# Fitting a helical minibinder to a Cupriavidus response regulator

The site on this target, a response regulator from Cupriavidus, sets a nonpolar helical surface beside a cluster of carboxylates and an exposed strand. A binder has to cover the nonpolar part without leaving the neighbouring polar groups stranded, away from both water and a partner.

Target sequence: MRSLNWKLELVLRRALILDDDPNGASALCELLRQSGWDAQWCDDGEAMMLLAAGFRPQLLVLDLDMPRITGLEVARRLRAQPWAQQAVIVAFSGGRGDKMPSAVMEAGFDHFCPKPYRPEYLELWGAPRSGSG

Starting binder: SRLEAYLRAAGFDDETIRLLLKLHEMFMRQLRRAEEAGGESEEERRERRQRHFILFMAAMVAYQAERRAAQ

Predicted starting complex, target first:
């Protein structure tokens, strides 16, 4: 990044978590902060869209198990935003399958990671989008 | 509410006001949770409120910029 507009990028690792479980969300935020992320969490998918527009995260971790507005809908809306094209979007699911469902892929997620949190996820989540291969 | 009236006077439409109010309520829930957990100094509590305020203002500004660009 060569732009002086990105002086506001002094926090190079901004992460935003969408999860309606405040204990899980705050714990994941703290883990990310200890790893050098400026992390925030949000418990509402609609509020998240506004927060993300201003915060401009490089990493979004979306809980798919939310009862009202699903992480799928949020991911679709995010991928429609020009600023989010390079953001890593992770589906963080309590579901049992290990395979990324077609609906998750079509919504624009880069990774499908089963709960509970595993330390290996941090390295995966911190890598740039490399699906351009 | 007073925030709602301020946002309406600032020219935001009803849907945007609804979303900004949801974001505000989410931040208020986070503040209450931190207060209930305890262990934060007065300085840490002030920093949390300042961070929420900055994030709220950034969301408002980003939304206005998107509206202007769409026109």
């Amino acid at each position: 990044m060569r732009s002086l507009n990105w002086k506001l990028e002094l926090v190079l690792r901004r992460a935003l978590i969408l999860d309606d479980d405040p204990n899980g969300a705050s714990a994941l935020c703290e883990l990310l902060r200890q790893s050098g992320w400026d992390a925030q969490w949000c418990d509402d998918g609609e509020a998240m869209m506004l927060l993300a527009a201003g915060f401009r995260p490089q990493l979004l971790v979306l809980d798919l198990d939310m009862p009202r507005i699903t992480g799928l809908e949020v991911a679709r809306r995010l991928r429609a935003q020009p600023w989010a094209q390079q953001a890593v979007i992770v589906a963080f699911s309590g579901g049992r399958g290990d395979k990324m469902p077609s609906a998750v892929m079509e919504a624009g997620f880069d990774h499908f990671c089963p709960k509970p949190y595993r330390p290996e996820y941090l390295e995966l989540w911190g890598a740039p989008r490399s699906g351009s291969g | 509410s007073r925030l709602e009236a301020y946002l309406r006077a600032a020219g935001f439409d009803d849907e945007t006001i609804r979303l900004l109010l949801k974001l505000h309520e989410m931040f208020m829930r986070q503040l209450r949770r931190a207060e209930e957990a305890g262990g934060e100094s007065e300085e840490e509590r002030r920093e949390r409120r300042q961070r929420h305020f900055i994030l709220f203002m950034a969301a408002m500004v980003a939304y206005q910029a998107e509206r202007r660009a769409a026109q």

All structures and effects on binding described here come from computer prediction, with no laboratory measurement behind them.

The binder's second and third helices lie across the target's A47, L50 and L51, with the target's acidic D43, D44 and E46 alongside. Each trial makes one or more replacements in the reference, meaning the best design so far.

## The middle of helix 2

The short version for trial 1, M26→A: likely better binding. The binder's methionine packs against the target's C42, whereas alanine only grazes C42 and D43. Losing contact does not by itself explain a gain, though a shorter side chain may let the helix settle more comfortably. This design becomes the reference.

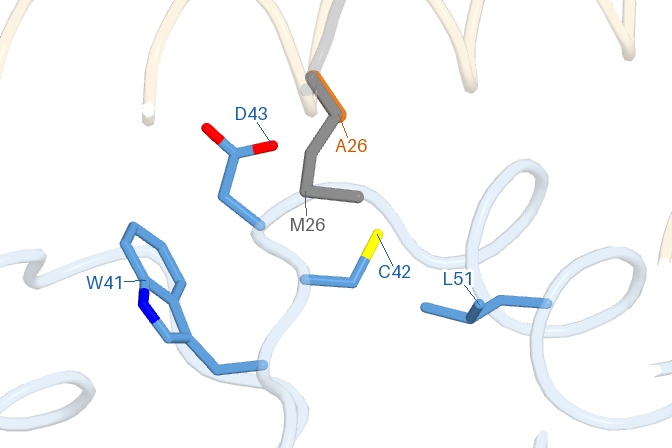
M26→A near the target's W41, C42, D43 and L51, with the old side chain gray, the new one orange and target residues blue. The close-ups each come from a single predicted structure, whose polar contacts are dashed; the description keeps to bonds found in a majority of the models.

## Across the faces of both helices

Trial 2 makes L19→R, L20→F and Q30→R: predicted binding deteriorates sharply. In the reference, both leucines cover the target's L50, and the glutamine hydrogen-bonds to the backbone of the target's W41. The variant has no reliable placement, so its new contacts are unknown, and the reference stays.

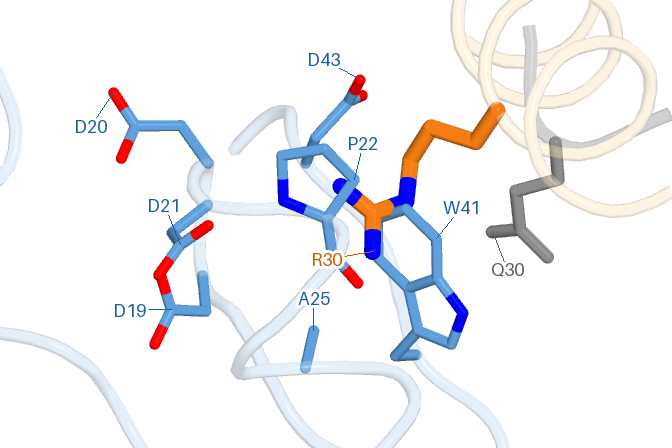
Q30→R laid onto the earlier pose, near the target's D19, D20, D21, P22, W41 and D43.

After R18→Q, K22→A and R51→L in trial 3, the modelled interface is much less stable, with no dependable pose. The binder's R18 pairs with the target's E46, and its K22 with both D44 and E46. Removing these positive charges from an acidic patch is a plausible cost, but it cannot be separated from the change at position 51.

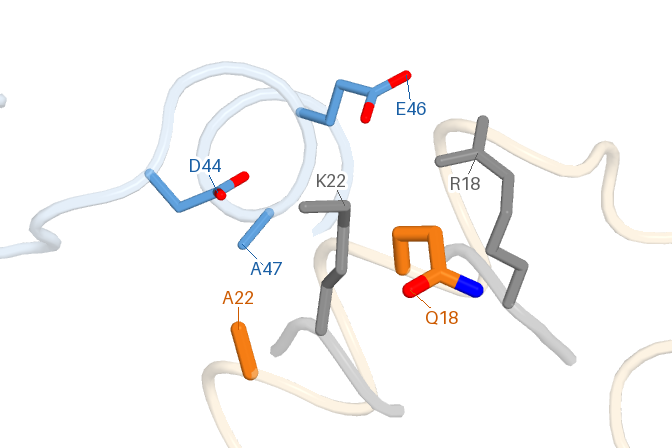
K22→A and R18→Q laid onto the earlier pose, beside the target's D44, E46 and A47.

In trial 4, L19→R, Q30→R and R33→H appear to leave the modelled binder far worse at binding. They disturb packing on the target's L50, W41 and P22 respectively, and no convincing complex emerges. Two replacements are shared with trial 2, which casts suspicion on them without settling anything.

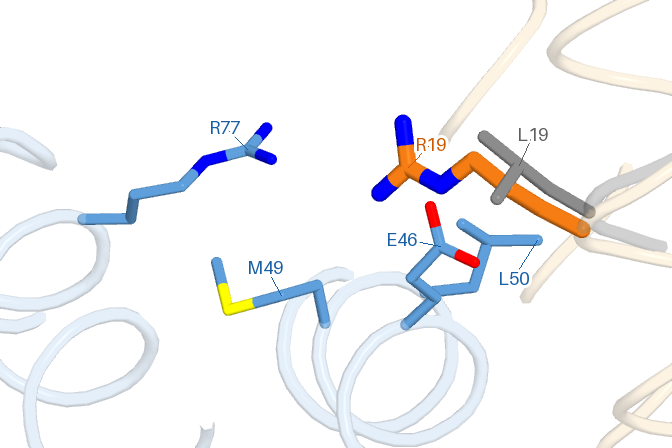
L19→R laid onto the earlier pose, near the target's E46, M49, L50 and R77.

Trial 5, with L23→A, R51→L and L55→E, is predicted to be strongly unfavorable, leaving the pose unresolved. The binder's L23 rests on the target's A47, and its L55 on the target's Q40, L51 and F55. Burying a carboxylate in that largely nonpolar setting would be expensive, although any of the replacements could contribute.

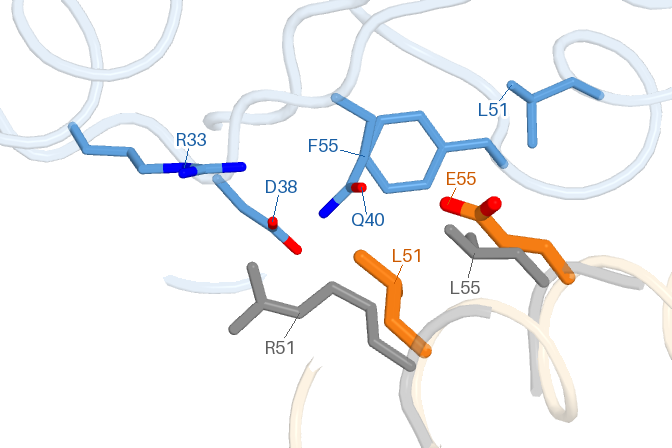
L55→E and R51→L laid onto the earlier pose, near the target's R33, D38, Q40, L51 and F55.

With L20→F, L23→F and R29→E in place for trial 6, predicted binding falls steeply. Larger rings replace the leucines over the target's L50 and A47, and a negative charge replaces the arginine paired with the target's D43. Crowding and repulsion are both possible, but there is no trustworthy pose to distinguish them.

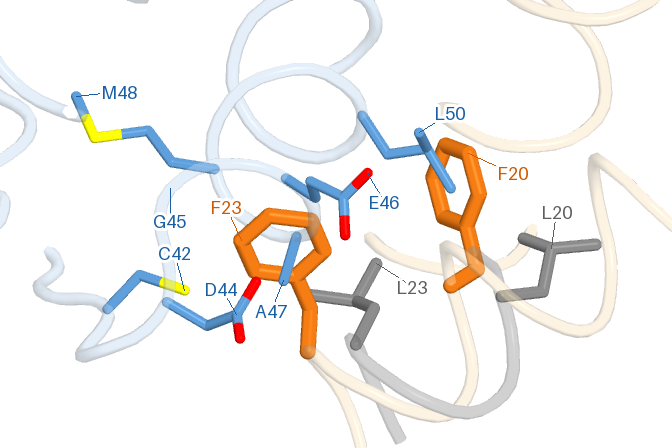
L23→F and L20→F laid onto the earlier pose, near the target's D44, E46, A47 and L50.

The short version for trial 7, R51→L, A58→V and E66→G: likely much worse binding, with no settled pose. The binder's A58 sits against the target's G54, where a branched valine may not fit. The binder's E66 hardly reaches the target, but glycine could loosen its helix, and the arginine lying on the target's Q40 is gone too.

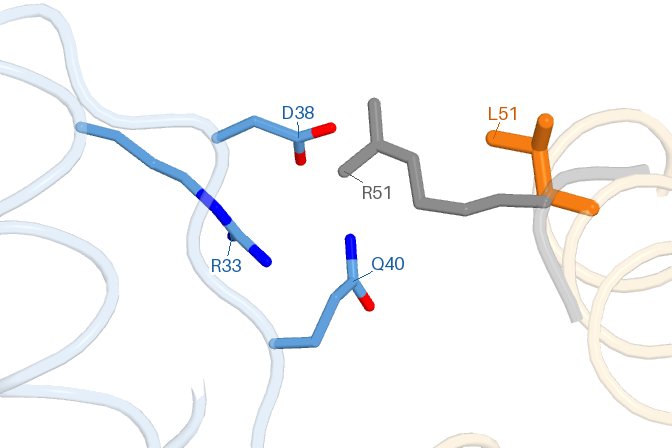
R51→L laid onto the earlier pose, near the target's R33, D38 and Q40.

Trial 8 makes R33→K, R51→V and Y63→L: computed binding deteriorates badly and the placement becomes uncertain. The original side chains pack on the target's P22, Q40 and L50 respectively. Valine would remove the like-charge encounter between the binder's R51 and the target's R33, but any such relief fails to rescue this combination.

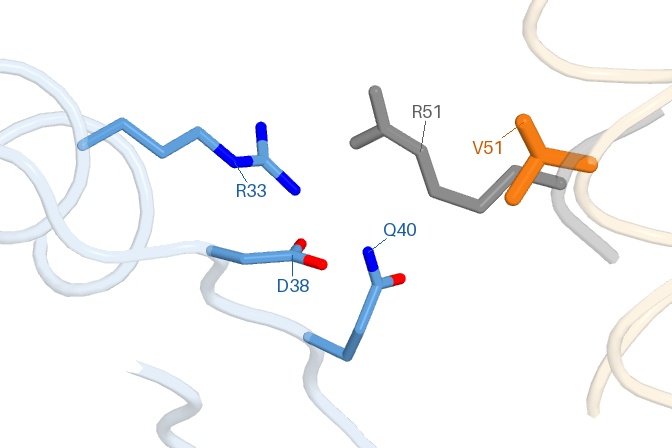
R51→V laid onto the earlier pose, near the target's R33, D38 and Q40.

After Q30→R alone in trial 9, the predicted interface is far less stable. Glutamine both lies against the target's W41 and hydrogen-bonds to its backbone. Arginine can also donate hydrogen bonds, but it is longer and charged, and here yields no reliable pose. In this background, the replacement is sufficient to cause a large loss.

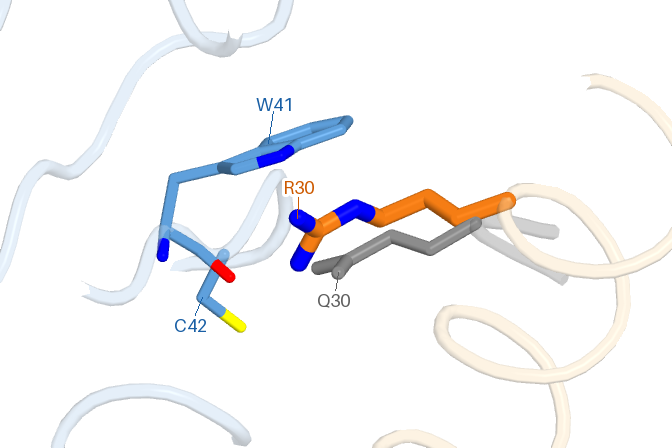
Q30→R laid onto the earlier pose, beside the target's W41 and C42.

In trial 10, R18→K, L19→Q and R51→L appear to make the modelled binder much worse at binding, again without a credible pose. Lysine retains the charge that pairs with the target's E46, while glutamine offers a more polar cover for the target's L50. Every variant lacking the binder's R51 fares poorly, but none changes that residue alone.

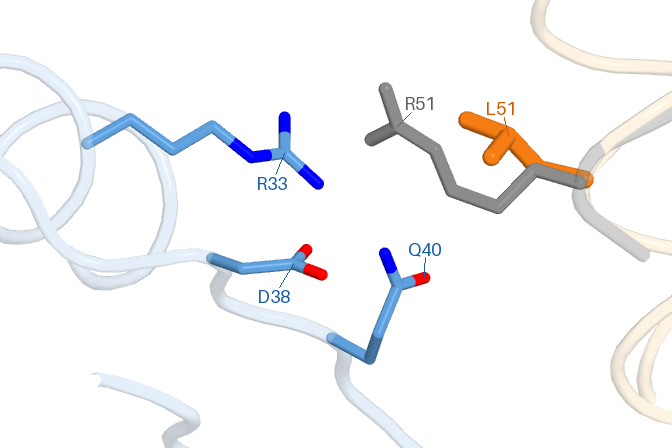
R51→L laid onto the earlier pose, with the target's R33, D38 and Q40.

## The acidic patch and the neighbouring helix surface

Trial 11, with K22→R, R33→H and H52→A, has essentially no predicted effect. The new arginine keeps lysine's salt bridges to the target's D44 and E46 but approaches the target's positive R68. Histidine keeps the packing on the target's P22 and adds a hydrogen bond to N23, while binder position 52 makes no lasting contact either way. Elsewhere, the binder's E66 pairs with the target's R56. These replacements are not carried forward.

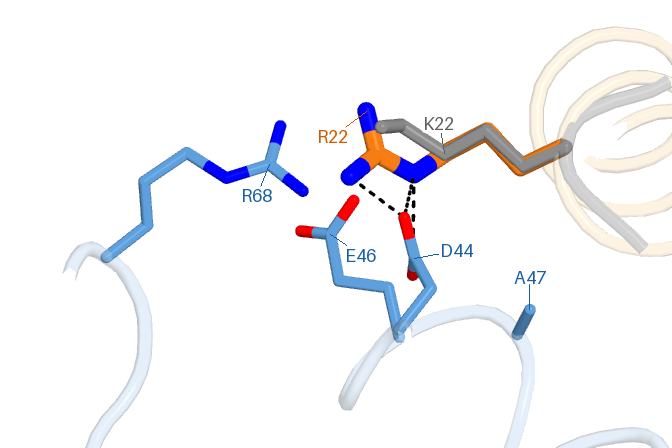
K22→R among the target's D44, E46, A47 and R68.

With L19→R alone in trial 12, predicted binding drops a long way. Leucine packs against the target's E46 and L50. Arginine might seem a natural partner for that glutamate, yet no dependable complex forms, so the contacts cannot say why it fares badly here.

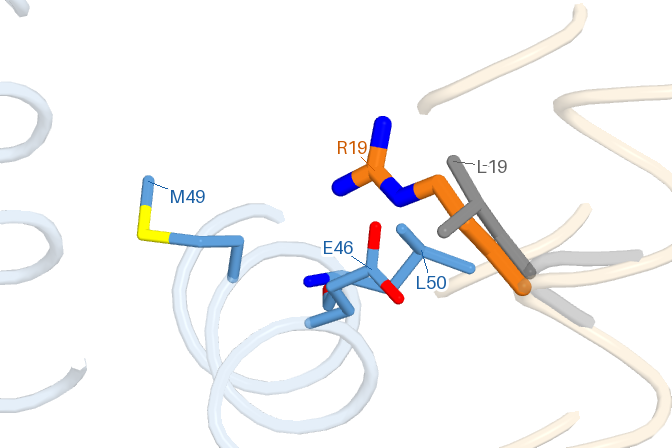
L19→R laid onto the earlier pose, near the target's E46, M49 and L50.

The short version for trial 13, L23→A: likely far worse binding, with an uncertain pose. The target's A47 presents only a methyl group, so the binder probably has to supply the volume that fills this spot. Alanine would leave a gap where leucine sits.

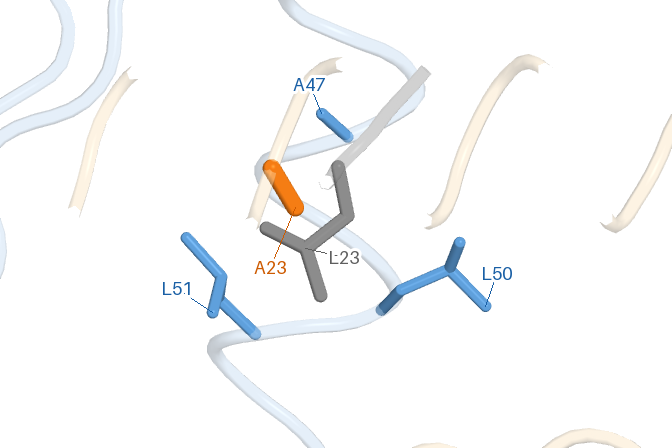
L23→A near the target's A47, L50 and L51.

Trial 14 makes L23→I: predicted binding again deteriorates greatly. Isoleucine still touches the target's A47 and also reaches its L50 and L51. However, the binder's L19 loses the target's L50, its K22 stops packing on E46, and its L55 loses the target's L51. Branching near the backbone may push these neighbours out of position, so extra contacts at one residue can accompany a poorer fit overall.

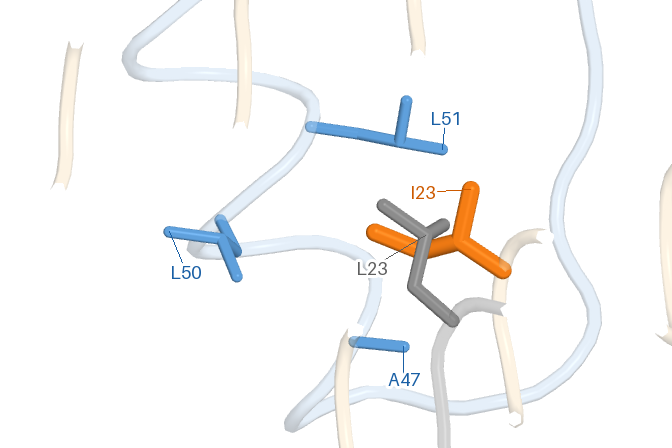
L23→I against the target's A47, L50 and L51.

After L19→R, L20→F and R33→H in trial 15, the modelled interface is more stable. The binder's R19 now packs on the target's L50 and forms a salt bridge with E46, despite lying near the target's positive R77. The binder's R18 gives up its bridge to E46, and its E15 no longer sits close to that like charge. Phenylalanine continues to cover the target's L50, and histidine adds a hydrogen bond to the target's N23 while keeping contact with P22.

Since L19→R alone is predicted to be harmful, its effect evidently depends on its companions, and the gain belongs to the combination. This design becomes the reference.

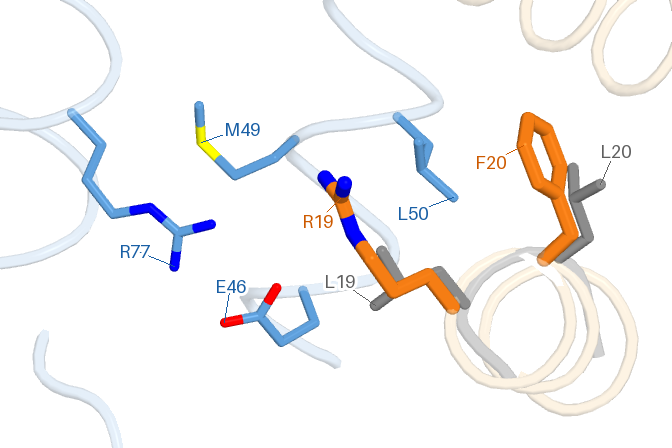
L19→R and L20→F near the target's E46, M49, L50 and R77.

## The strand edge, helix 3 and the rim

In trial 16, Q30→R appears to leave the new reference much worse at binding in the model. Glutamine still holds the backbone and side chain of the target's W41, and the arginine variant has no reliable placement. The replacements just adopted are not enough to accommodate it.

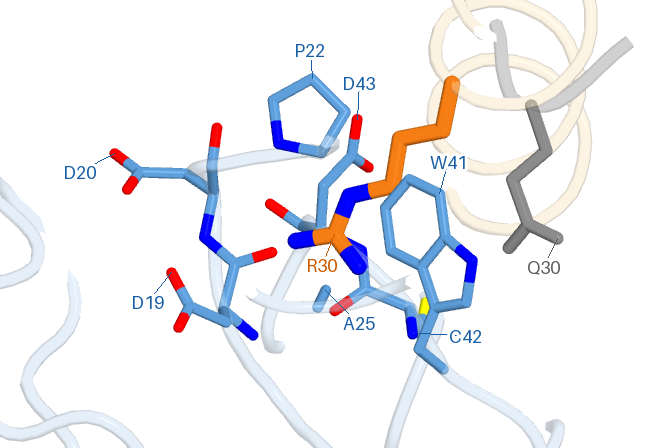
Q30→R laid onto the earlier pose, near the target's D19, D20, P22, W41, C42 and D43.

Trial 17, A59→E, is predicted to be highly unfavorable. Alanine lies against the target's L50, a poor environment for a larger, charged group. The binder shifts to a different pose, where the glutamate pairs with the target's R13. That salt bridge probably reflects displacement from the original fit, and the reference stays.

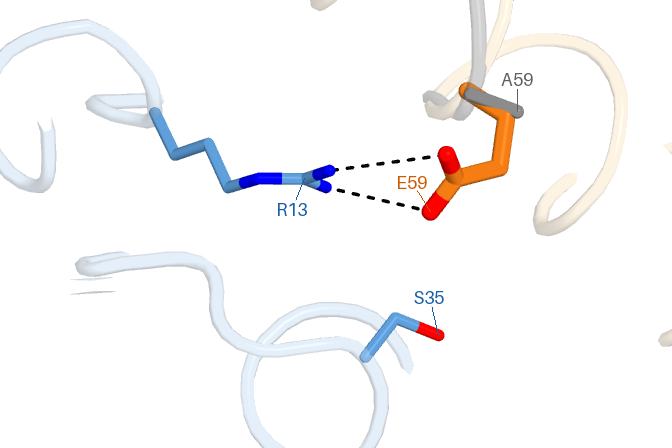
A59→E near the target's R13 and S35, with the old binder laid onto the new pose.

With A37→Q in place for trial 18, predicted binding stays about level. Alanine has no steady contact here, and glutamine merely brushes the target's N23, as suits a peripheral position. The binder's R29 gains packing on the target's D43, while its R19 loses the bridge to E46. The replacement is not kept.

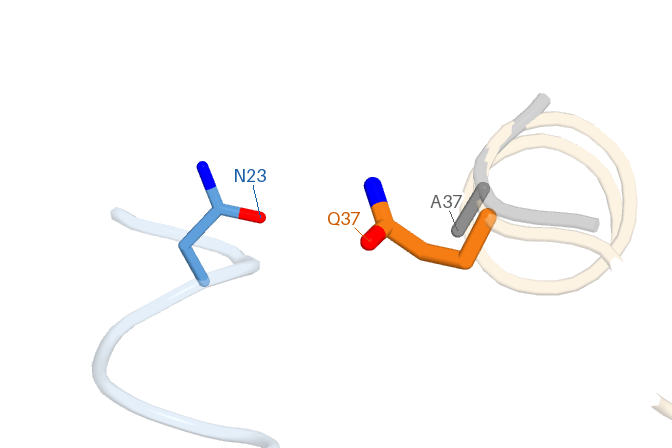
A37→Q beside the target's N23.

The short version for trial 19, K22→R, Q30→R and R67→Q: likely no change in binding. Where lysine only skims the acidic patch, the binder's R22 packs on the target's D44 and E46 and pairs with D44. The binder's R30 preserves the contacts with the target's W41 and adds a hydrogen bond to Q40, while binder position 67 stays out of steady contact. Arginine can therefore fit at position 30, perhaps helped by firmer anchoring at position 22, though this trial does not isolate the cause. The reference stays.

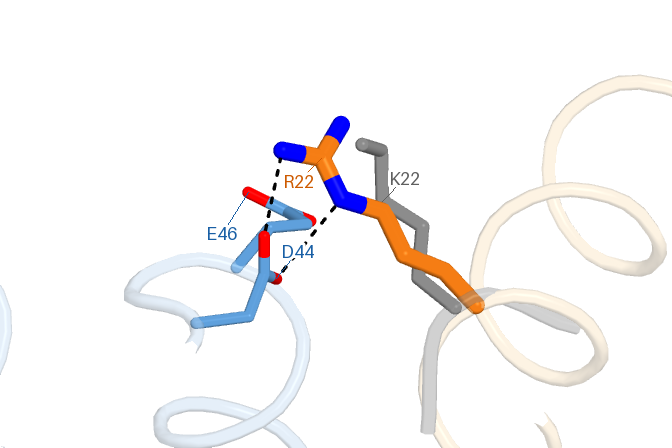
K22→R beside the target's D44 and E46.

## What the target wants from a binder

The best design is that of trial 15, carrying L19→R, L20→F, M26→A and R33→H. It is predicted to bind better than the start, with a confidently modelled interface.

Final binder: SRLEAYLRAAGFDDETIRRFLKLHEAFMRQLRHAEEAGGESEEERRERRQRHFILFMAAMVAYQAERRAAQ

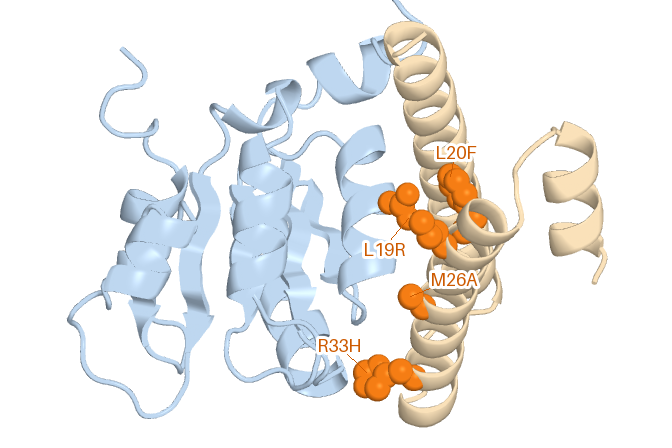
The final complex, with the target pale blue, the binder pale orange and side chains that differ from the start as orange spheres.

The predictions favor a closely fitted nonpolar centre. Leucine at binder position 23 suits the target's A47, and both alanine and isoleucine do much worse. The binder's F20, F27 and L55 cover the target's L50, L51 and F55, while alanines at 58, 59 and 62 lie close against the same helix. At binder position 26, alanine is preferred to methionine.

Around that centre, the favored design pairs the binder's R19, R29 and R51 with the target's E46, D43 and D38. The binder's Q30 hydrogen-bonds to the backbone of the target's W41, and its H33 to the target's N23. Support for R19, F20 and H33 applies to them as a set, and the individual worth of R29 and R51 is untested.

The predictions argue against glutamate at binder position 59, and against introducing arginine alone at 19 or 30. Acid at 29 or 55 and extra bulk at 58 are also suspect, though these appear only alongside other replacements.